The target is a putative restriction endonuclease domain-containing protein from Acidobacteriota, possibly a single domain of it.

Target sequence: MALPQQFLPTISAEQYLEIERFSETRHEFLDGVVYAMAGESPDHSTICYNLSGITHAQLSSKPCRGFSPNMKVRAGIGGLYAYPDLMIVCGEAQFHDEQGDVLLNPTVIFEVLSPSTEKYDRGEKFRRYRTEIESLQDYVLVSQDQLRVEHHHREADGAWSQSEAIGKDGVIVLNSIDCTVPLAEVYRNTEAAK

Starting nanobody binder, numbered sequentially along the chain: QVQLVETGGGLVQPGGSLRLSCAASGFTFGDEFMGWARQVPGKGLEWVSYIFDGALFFYQDSVKGRFTISRDNAKSTVYLQMNSLKPEDTAVYYCATVRMDFDTGSYSESWGQGTQVTVSS

This is the structural model for those sequences.
């Protein structure tokens, strides 16, 4: 007997959030379907720590704040709910509801790439972010296996440009939050830096 | 290759019980969607219950309180305990898994061959 090829079990975003708030492990949500997040490598963890330190130091005098990887982002009502590795909001943070655990308006999103998910981070996940998050100005993808950072930036006309920085002398400049992100500091104390 | 094999179906009288099992192979079992759907004669395919991990599970309203989904990750097996069975529960029951395809940003589905449950006096 042939089964429907695209019949999928779905739940509402409200059901997802209700259960996710009590879960011992994190799950992301896309269009009614939940999936588990991959485990974190030591280099992934160290890069996240370094990114937070670099941005925290430079944002102290600005109306911007950072959110750790336990904060969710919403890209479209009932669409994508995910946990970026670091989010920066300039101005007043806006949240899905009074629980304050789902951010709506990040200015910058950082993702540290894992081999199992990097195509998704470059592809469908970025497509959802750029189409559904009007506040988003920069999307930064940090490689784990080499000193390489991909930078996507929203231009004044709404188009997205791409650039990259490579090597220990590389630098990414985030004009939207007035931050400079040197690759030497991003990769400090990682295997990729040797 | 993903394989899902259902067992435990059969003929049972109204009010009776059955336990369906779904043995999974061909992937790392533990952190993916697993579920049971049924093909009811004249009604098409409908989801019955889902489980993602030990704490995240759902039931169709018509089976709440009568059916219990569970999983045993050490045995790579999902169960559906069906109690207080009714004639309207008569269907082919399918085990399924849904996994994110991170290459495409879409979902990959795998289904078992199904097991018949008949509730009849």
């Amino acid at each position: 007997m042939a089964l429907p090829q695209q019949f999928l079990p779905t739940i509402s975003a409200e059901q997802y959030l209700e259960i996710e708030r009590f879960s011992e492990t994190r799950h992301e949500f896309l269009d009614g379907v939940v999936y588990a997040m991959a485990g974190e490598s030591p280099d992934h963890s160290t890069i996240c720590y370094n990114l937070s330190g670099i941005t925290h130091a430079q944002l102290s005098s600005k109306p911007c704040r950072g959110f750790s990887p336990n904060m969710k982002v919403r890209a479209g009502i009932g669409g994508l709910y995910a946990y970026p590795d670091l989010m920066i909001v300039c101005g007043e943070a806006q949240f899905h509801d009074e629980q304050g655990d789902v951010l709506l308006n990040p200015t910058v999103i950082f993702e540290v790439l894992s081999p199992s998910t990097e195509k998704y981070d470059r592809g469908e996940k970025f497509r959802r972010y750029r189409t559904e998050i009007e506040s988003l100005q920069d999307y930064v993808l940090v490689s784990q296996d080499q000193l390489r950072v991909e930078h996507h930036h929203r231009e004044a006309d709404g188009a997205w440009s791409q650039s990259e920085a490579i090597g220990k002398d590389g630098v990414i400049v985030l004009n939207s939050i007035d931050c400079t992100v040197p690759l030497a500091e991003v990769y400090r104390n990682t295997e990729a830096a040797k | 290759q993903v394989q899902l094999v259902e067992t435990g179906g059969g003929l049972v009288q109204p009010g009776g019980s059955l336990r369906l099992s779904c043995a999974a192979s061909g992937f790392t079992f533990g952190d993916e969607f697993m579920g049971w759907a049924r093909q009811v004669p004249g009604k098409g395919l409908e989801w019955v219950s889902y489980i993602f991990d030990g704490a995240l599970f759902f039931y169709q309203d018509s089976v709440k309180g009568r059916f219990t989904i569970s999983r045993d990750n050490a045995k790579s097996t999902v169960y559906l305990q069906m109690n207080s069975l009714k004639p309207e529960d008569t269907a082919v029951y399918y085990c399924a898994t849904v996994r994110m395809d991170f290459d495409t940003g879409s979902y990959s589905e795998s289904w078992g061959q199904g097991t018949q449950v008949t509730v009849s006096s």

Nothing here was measured, and all structures and binding effects are computational predictions.

The p.Phe52Trp + p.Phe102Leu variant is predicted to engage the target about as strongly as the starting design, which remains the template. In CDR2, binder Phe52 only grazes target Val34, whereas Trp52 rests against it and hydrogen bonds to its backbone. In CDR3, Leu102 keeps the contacts of Phe102 with target Tyr35 and Tyr120 but loses Thr117 and a backbone-to-backbone hydrogen bond with Tyr120. Binder Asp103 meanwhile gains hydrogen bonds to the backbone of target Lys119 and Tyr120. Gains and losses may cancel, though the two mutations cannot be separated here.

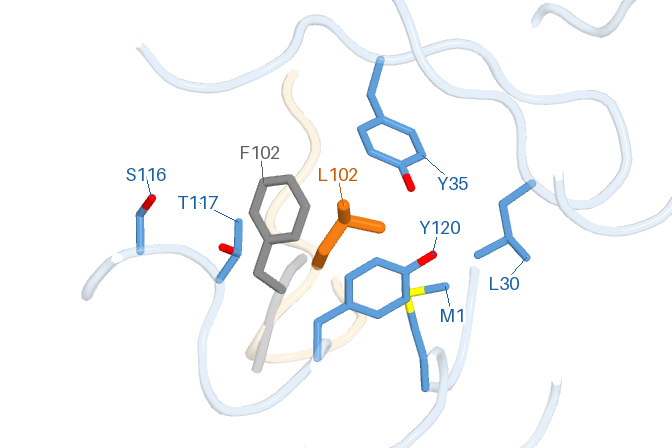
The site of p.Phe102Leu, with the old side chain in gray, the new one in orange and target residues, including Tyr35, Thr117 and Tyr120, in blue. Only one of the repeated predictions is pictured each time, with dashes for its possible hydrogen bonds; only those that persist from model to model count as bonds in the text.

Scoring p.Phe33Ile + p.Tyr107Val suggests poorer binding, and the template stays. In the template, CDR1 Phe33 lies against target Pro9, while CDR3 Tyr107 touches target Leu8, Leu30 and Val33 and hydrogen bonds to the Leu30 backbone. The variant cannot be placed reliably on the target, so its contacts are unknown. Both mutations trade an aromatic ring for a smaller, beta-branched side chain, and either could be responsible.

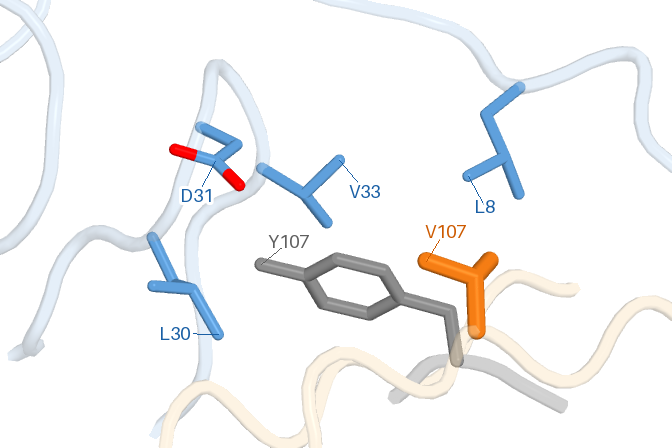
The p.Tyr107Val site, with the variant laid onto the template's pose, near target Leu8, Leu30 and Val33.

Consider p.Tyr50Leu + p.Tyr107Ile, which is predicted to worsen binding greatly and is not kept. The ring of CDR2 Tyr50 covers target Pro9 and Ile11 in the template, and Tyr107 meets the nonpolar patch around target Leu30. Again no dependable binding geometry emerges. Leucine and isoleucine are hydrophobic but may lack the reach and flat surface these sites need; the loss cannot be assigned to either alone.

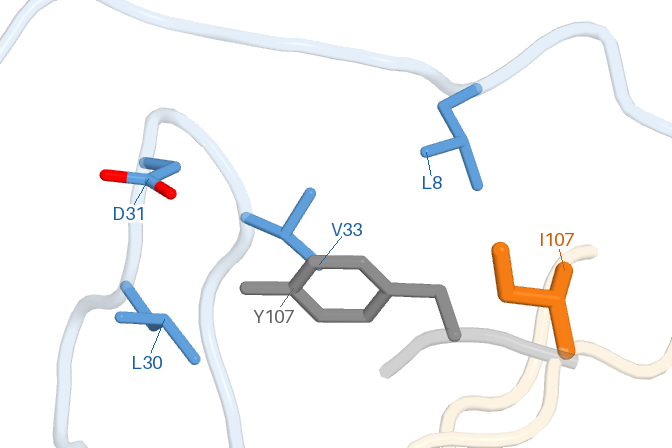
The p.Tyr107Ile site with target Leu8, Leu30 and Val33.

Incorporating p.Met100Val is expected to reduce affinity, so the template is unchanged. Binder Met100, in CDR3, extends to target Tyr35 and Tyr120, and with valine there the placement of the binder becomes uncertain. Methionine is long and flexible and sits well against aromatic rings, which a short, branched side chain probably cannot reach as well.

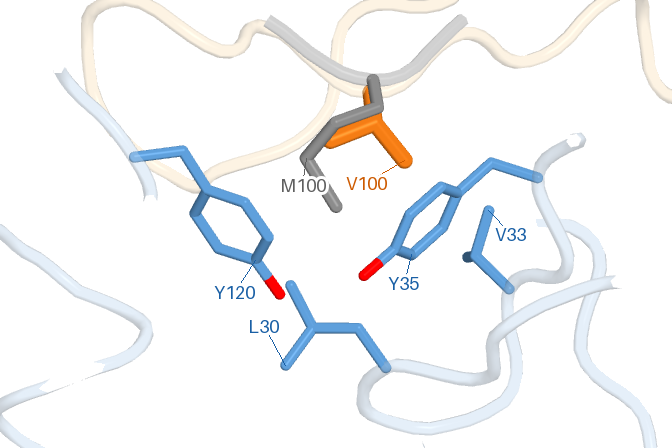
The p.Met100Val site with target Leu30, Val33, Tyr35 and Tyr120.

For p.Phe102Glu, the model expects binding to fall, and the mutation is dropped. Binder Phe102 normally lies against target Tyr35, Thr117 and Tyr120, while the glutamate variant yields no trustworthy complex. The likely costs are the loss of ring packing and the removal of water from a charged group pressed against uncharged residues.

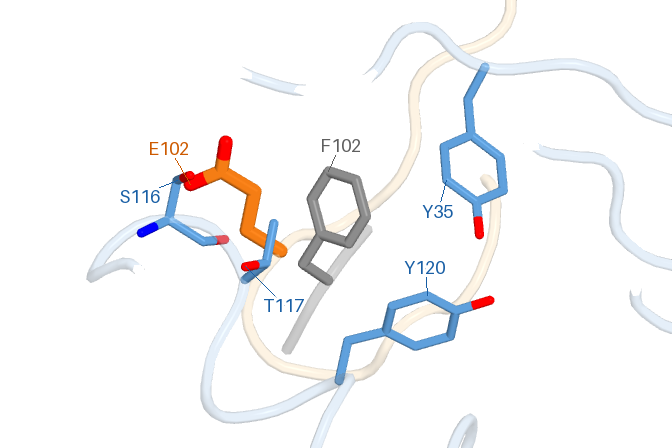
The p.Phe102Glu site, with the variant laid onto the template's pose, near target Tyr35, Thr117 and Tyr120.

The p.Asp53Gly variant is predicted to engage the target more strongly than the template does, and it becomes the new template. CDR2 Asp53 hydrogen bonds to target His27, whereas Gly53 has no lasting contact, and binder Met100 also loses touch with target Tyr120. These contacts do not explain the gain. Possibly glycine lets the loop adopt a more comfortable turn, or the aspartate costs more to dehydrate than its hydrogen bond repays.

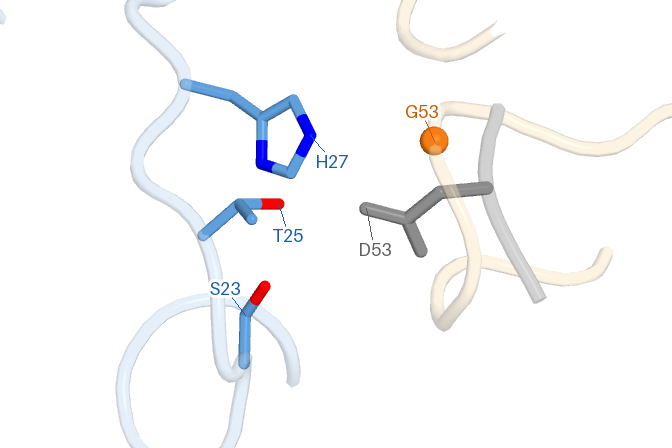
The p.Asp53Gly site with target Ser23, Thr25 and His27.

Scoring p.Phe33Leu suggests better binding, and the mutation joins Gly53 in the template. Binder Leu33 rests on target Pro9 just as Phe33 does. Elsewhere, binder Met100 regains target Tyr120 and binder Tyr107 picks up target Tyr35, while framework Leu45 and Tyr94 let go of target Pro4 and Leu3, respectively. Leucine may be long enough to reach the proline yet compact enough to let CDR3 settle closer.

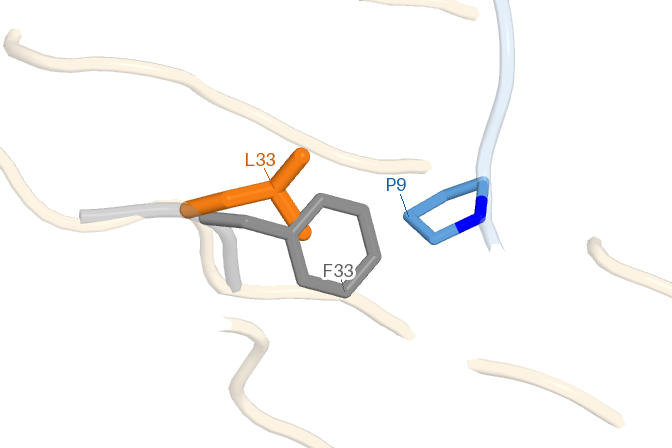
The p.Phe33Leu site with target Pro9.

Consider p.Phe102Leu on its own, which is computed to worsen binding sharply and is set aside. Leu102 again holds target Tyr35 and Tyr120 but gives up Thr117 and the backbone hydrogen bond to Tyr120. The binder also shifts, so that its Asp31 leaves target His27 and Ala36 and its Trp47 leaves target Leu8. The phenyl ring seems to help seat the loop. The same mutation was tolerated alongside Trp52, perhaps because Trp52 or the extra Asp103 bonds compensated, but that template also differed.

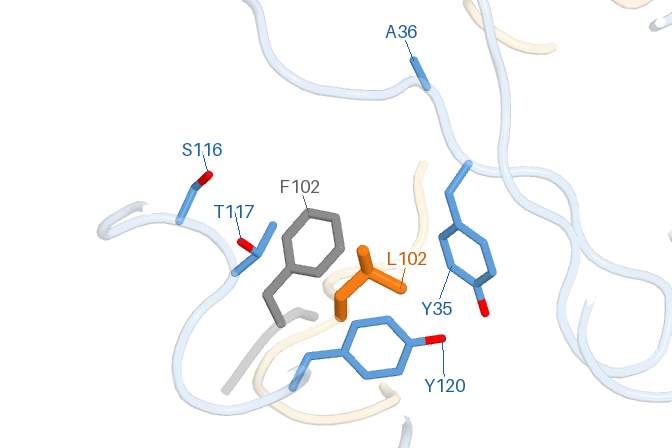
The p.Phe102Leu site with target Tyr35, Ala36, Thr117 and Tyr120.

Incorporating p.Asp31His is predicted to reduce affinity greatly, and the template stands. By now binder Asp31, in CDR1, hydrogen bonds to target Thr25 and His27 and touches Ala36. His31 retains only the Ala36 contact. Binder Met100 also loses target Leu30, although Phe102 gains target Ser116. A compact carboxylate is a good acceptor for threonine and histidine donors, and the bulkier imidazole apparently cannot take its place.

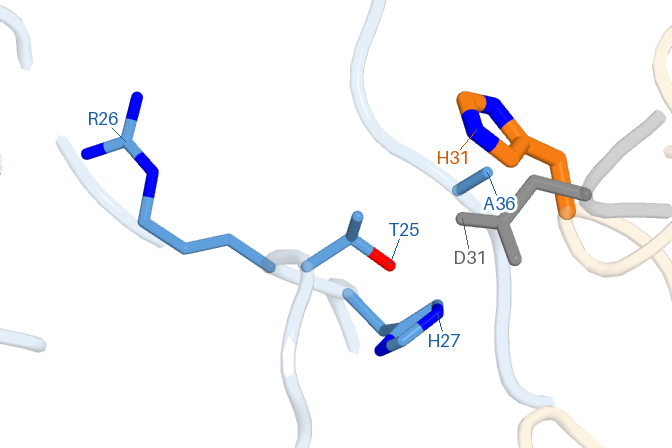
The p.Asp31His site with target Thr25, His27 and Ala36.

For p.Leu56Glu, the model expects binding to hold roughly steady, so the template is retained. CDR2 Leu56 leans on target Ile19, while Glu56 makes no persistent contact. Neighboring binder Phe57 takes over Ile19, and binder Asp31 loses its hydrogen bond to target His27. Leucine is probably dispensable here because the adjacent ring can cover the same nonpolar surface, leaving the charge free to face water.

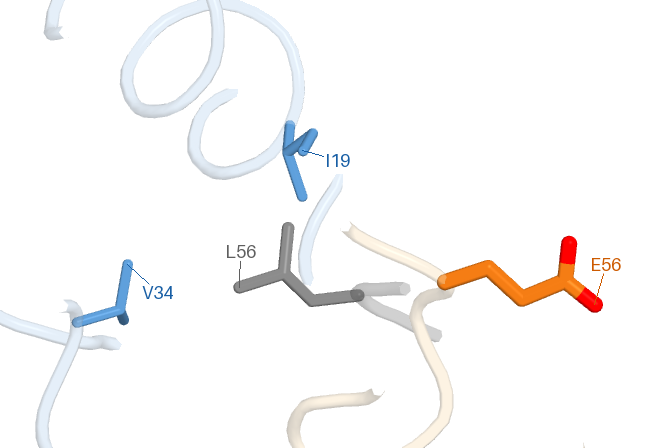
The p.Leu56Glu site with target Ile19 and Val34.

The p.Phe52Leu + p.Asp103Leu variant is predicted to engage the target far less strongly than the template does, and it is discarded. In the template, binder Phe52 sits against target Val34 and binder Asp103 against target Lys119. The variant has no well-defined position on the target. It removes both an aromatic surface and a negative charge beside a lysine, and either or both could account for the drop.

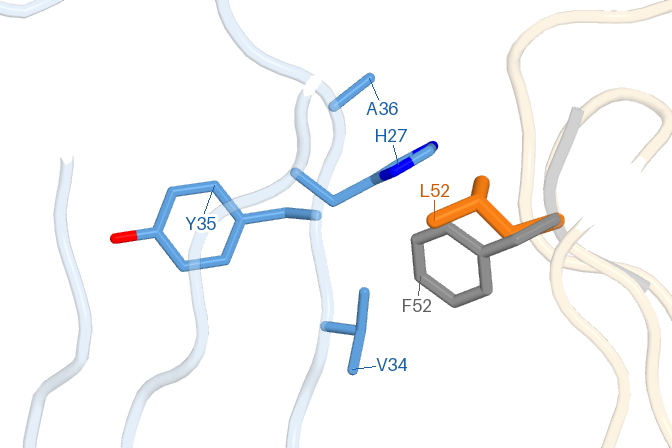
The p.Phe52Leu site with target His27, Val34, Tyr35 and Ala36.

Scoring p.Tyr107Trp suggests better binding, and this variant becomes the template. Binder Tyr107 touches target Leu8, Val33 and Tyr35 and forms hydrogen bonds involving target Gln6 and the backbone of Leu30 and Val33. Trp107 gives up those bonds, keeps the packing and adds packing against Leu30. Binder Glu109 also loses its hold on target Leu8 and the Phe7 backbone, and binder Asp31 leaves target Ala36. The broad indole probably covers this nonpolar patch well enough to outweigh the losses, which agrees with the poor predictions for the pairs containing Val107 or Ile107.

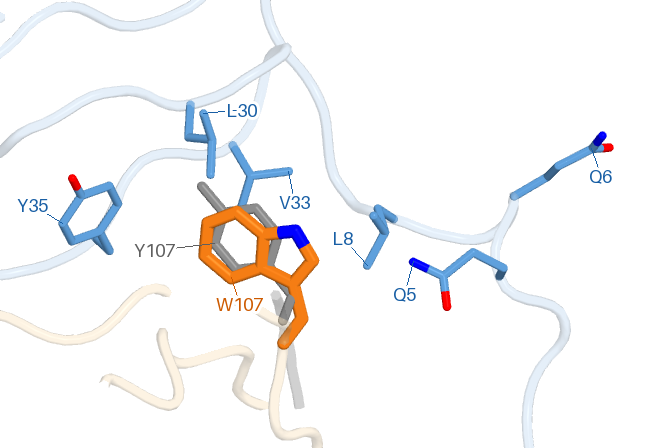
The p.Tyr107Trp site with target Gln6, Leu8, Leu30, Val33 and Tyr35.

Consider p.Phe102Val, which is expected to worsen binding severely and is not carried forward. Binder Phe102 spans target Tyr35, Thr117 and Tyr120, but with valine the model cannot settle on a complex. Glutamate, leucine and valine each fare worse as single mutations here, suggesting that the site rewards the size and shape of the ring beyond mere hydrophobicity.

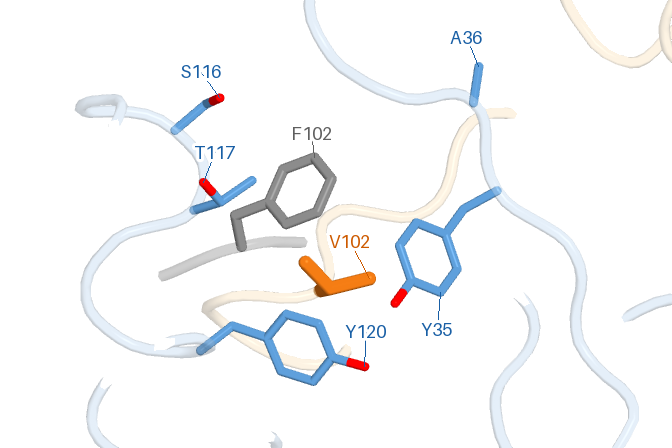
The p.Phe102Val site with target Tyr35, Thr117 and Tyr120.

Incorporating p.Ala55Gly + p.Leu56Glu is predicted to boost affinity, and both mutations enter the template. In CDR2, Ala55 only brushes target Ile19 and Leu56 rests on it, while neither replacement stays in contact with the target. Binder Phe52 gains target Tyr35, framework Leu45 regains target Pro4, and framework Trp47 hydrogen bonds to the backbone of target Phe7. Hydrogen bonds from binder Asp31 to target Thr25 and from binder Tyr50 to the target Thr10 backbone disappear. Since Glu56 alone was about neutral on an earlier template, extra loop freedom from Gly55 is a plausible contributor, but Gly55 is never tested separately.

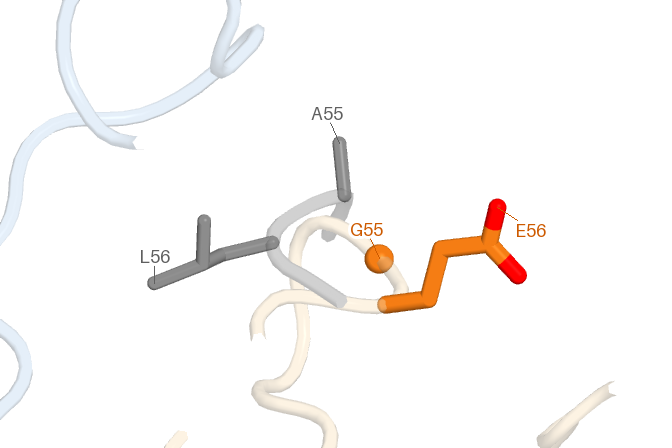
The p.Ala55Gly + p.Leu56Glu sites, with the old binder laid onto the new pose and no target residue close enough to be drawn.

For p.Leu33Val, the model expects binding to fall steeply, and leucine stays. Binder Leu33 contacts target Pro9, whereas binder Val33 touches target Val34 instead. Binder Phe52 trades target Tyr35 and Ala36 for Ile19, and binder Phe57 loses target His27, although Tyr50 gains target Ile11. Valine seems too short to reach the proline, and its branching near the backbone may disturb the neighboring CDR2 rings. The earlier result with Ile33 fits this reading but involved a second mutation.

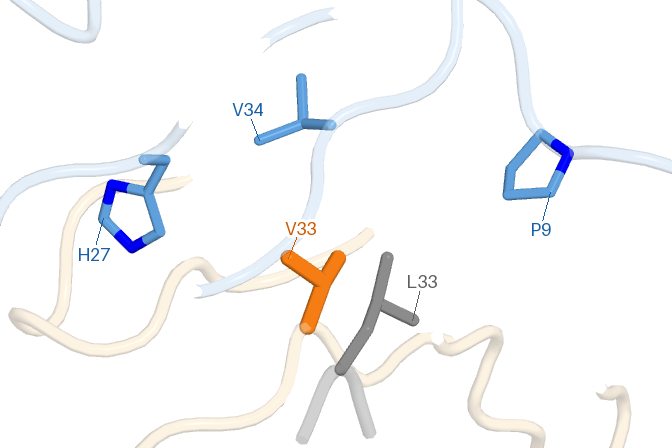
The p.Leu33Val site with target Pro9, His27 and Val34.

The best design overall carries p.Phe33Leu + p.Asp53Gly + p.Ala55Gly + p.Leu56Glu + p.Tyr107Trp. It is predicted to bind far better than the starting design, with a confidently modelled interface.

Final binder sequence: QVQLVETGGGLVQPGGSLRLSCAASGFTFGDELMGWARQVPGKGLEWVSYIFGGGEFFYQDSVKGRFTISRDNAKSTVYLQMNSLKPEDTAVYYCATVRMDFDTGSWSESWGQGTQVTVSS

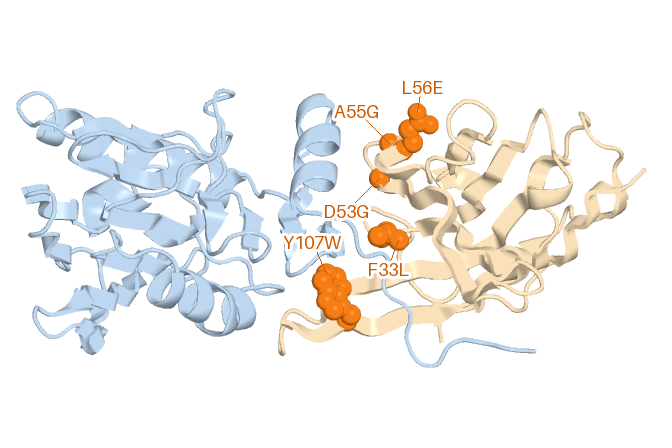
The whole final complex, with the target in pale blue, the binder in pale orange and side chains that differ from the start as orange spheres.

Against this target, the predictions favor broad nonpolar and aromatic packing, led by CDR3. They prefer tryptophan at binder position 107 over target Leu8, Leu30, Val33 and Tyr35, a long, flexible methionine at 100 against Leu30, Tyr35 and Tyr120, and phenylalanine at 102 against Tyr35, Thr117 and Tyr120, with its backbone hydrogen bond intact. Leucine is the best residue tried at binder position 33, facing target Pro9.

In CDR2, binder Phe52 and Phe57 cover the target strands around His27 and Val34, while the predictions favor glycine at 53 and the Gly55 and Glu56 pair, none of which touches the target steadily. Binder Tyr50, Phe52 and Asp103 look worth keeping, though they were changed only in pairs. Binder Leu45, Trp47, Glu109 and Trp111 hold the target's N-terminal loop around Phe7 and remain untested.

The predictions disfavor valine at binder positions 33, 100 and 102, leucine or glutamate alone at 102, histidine in place of Asp31, and probably small branched side chains at 107. Hydrogen bonds need judging one by one, since those of Asp53 and Tyr107 can be given up while predicted binding improves.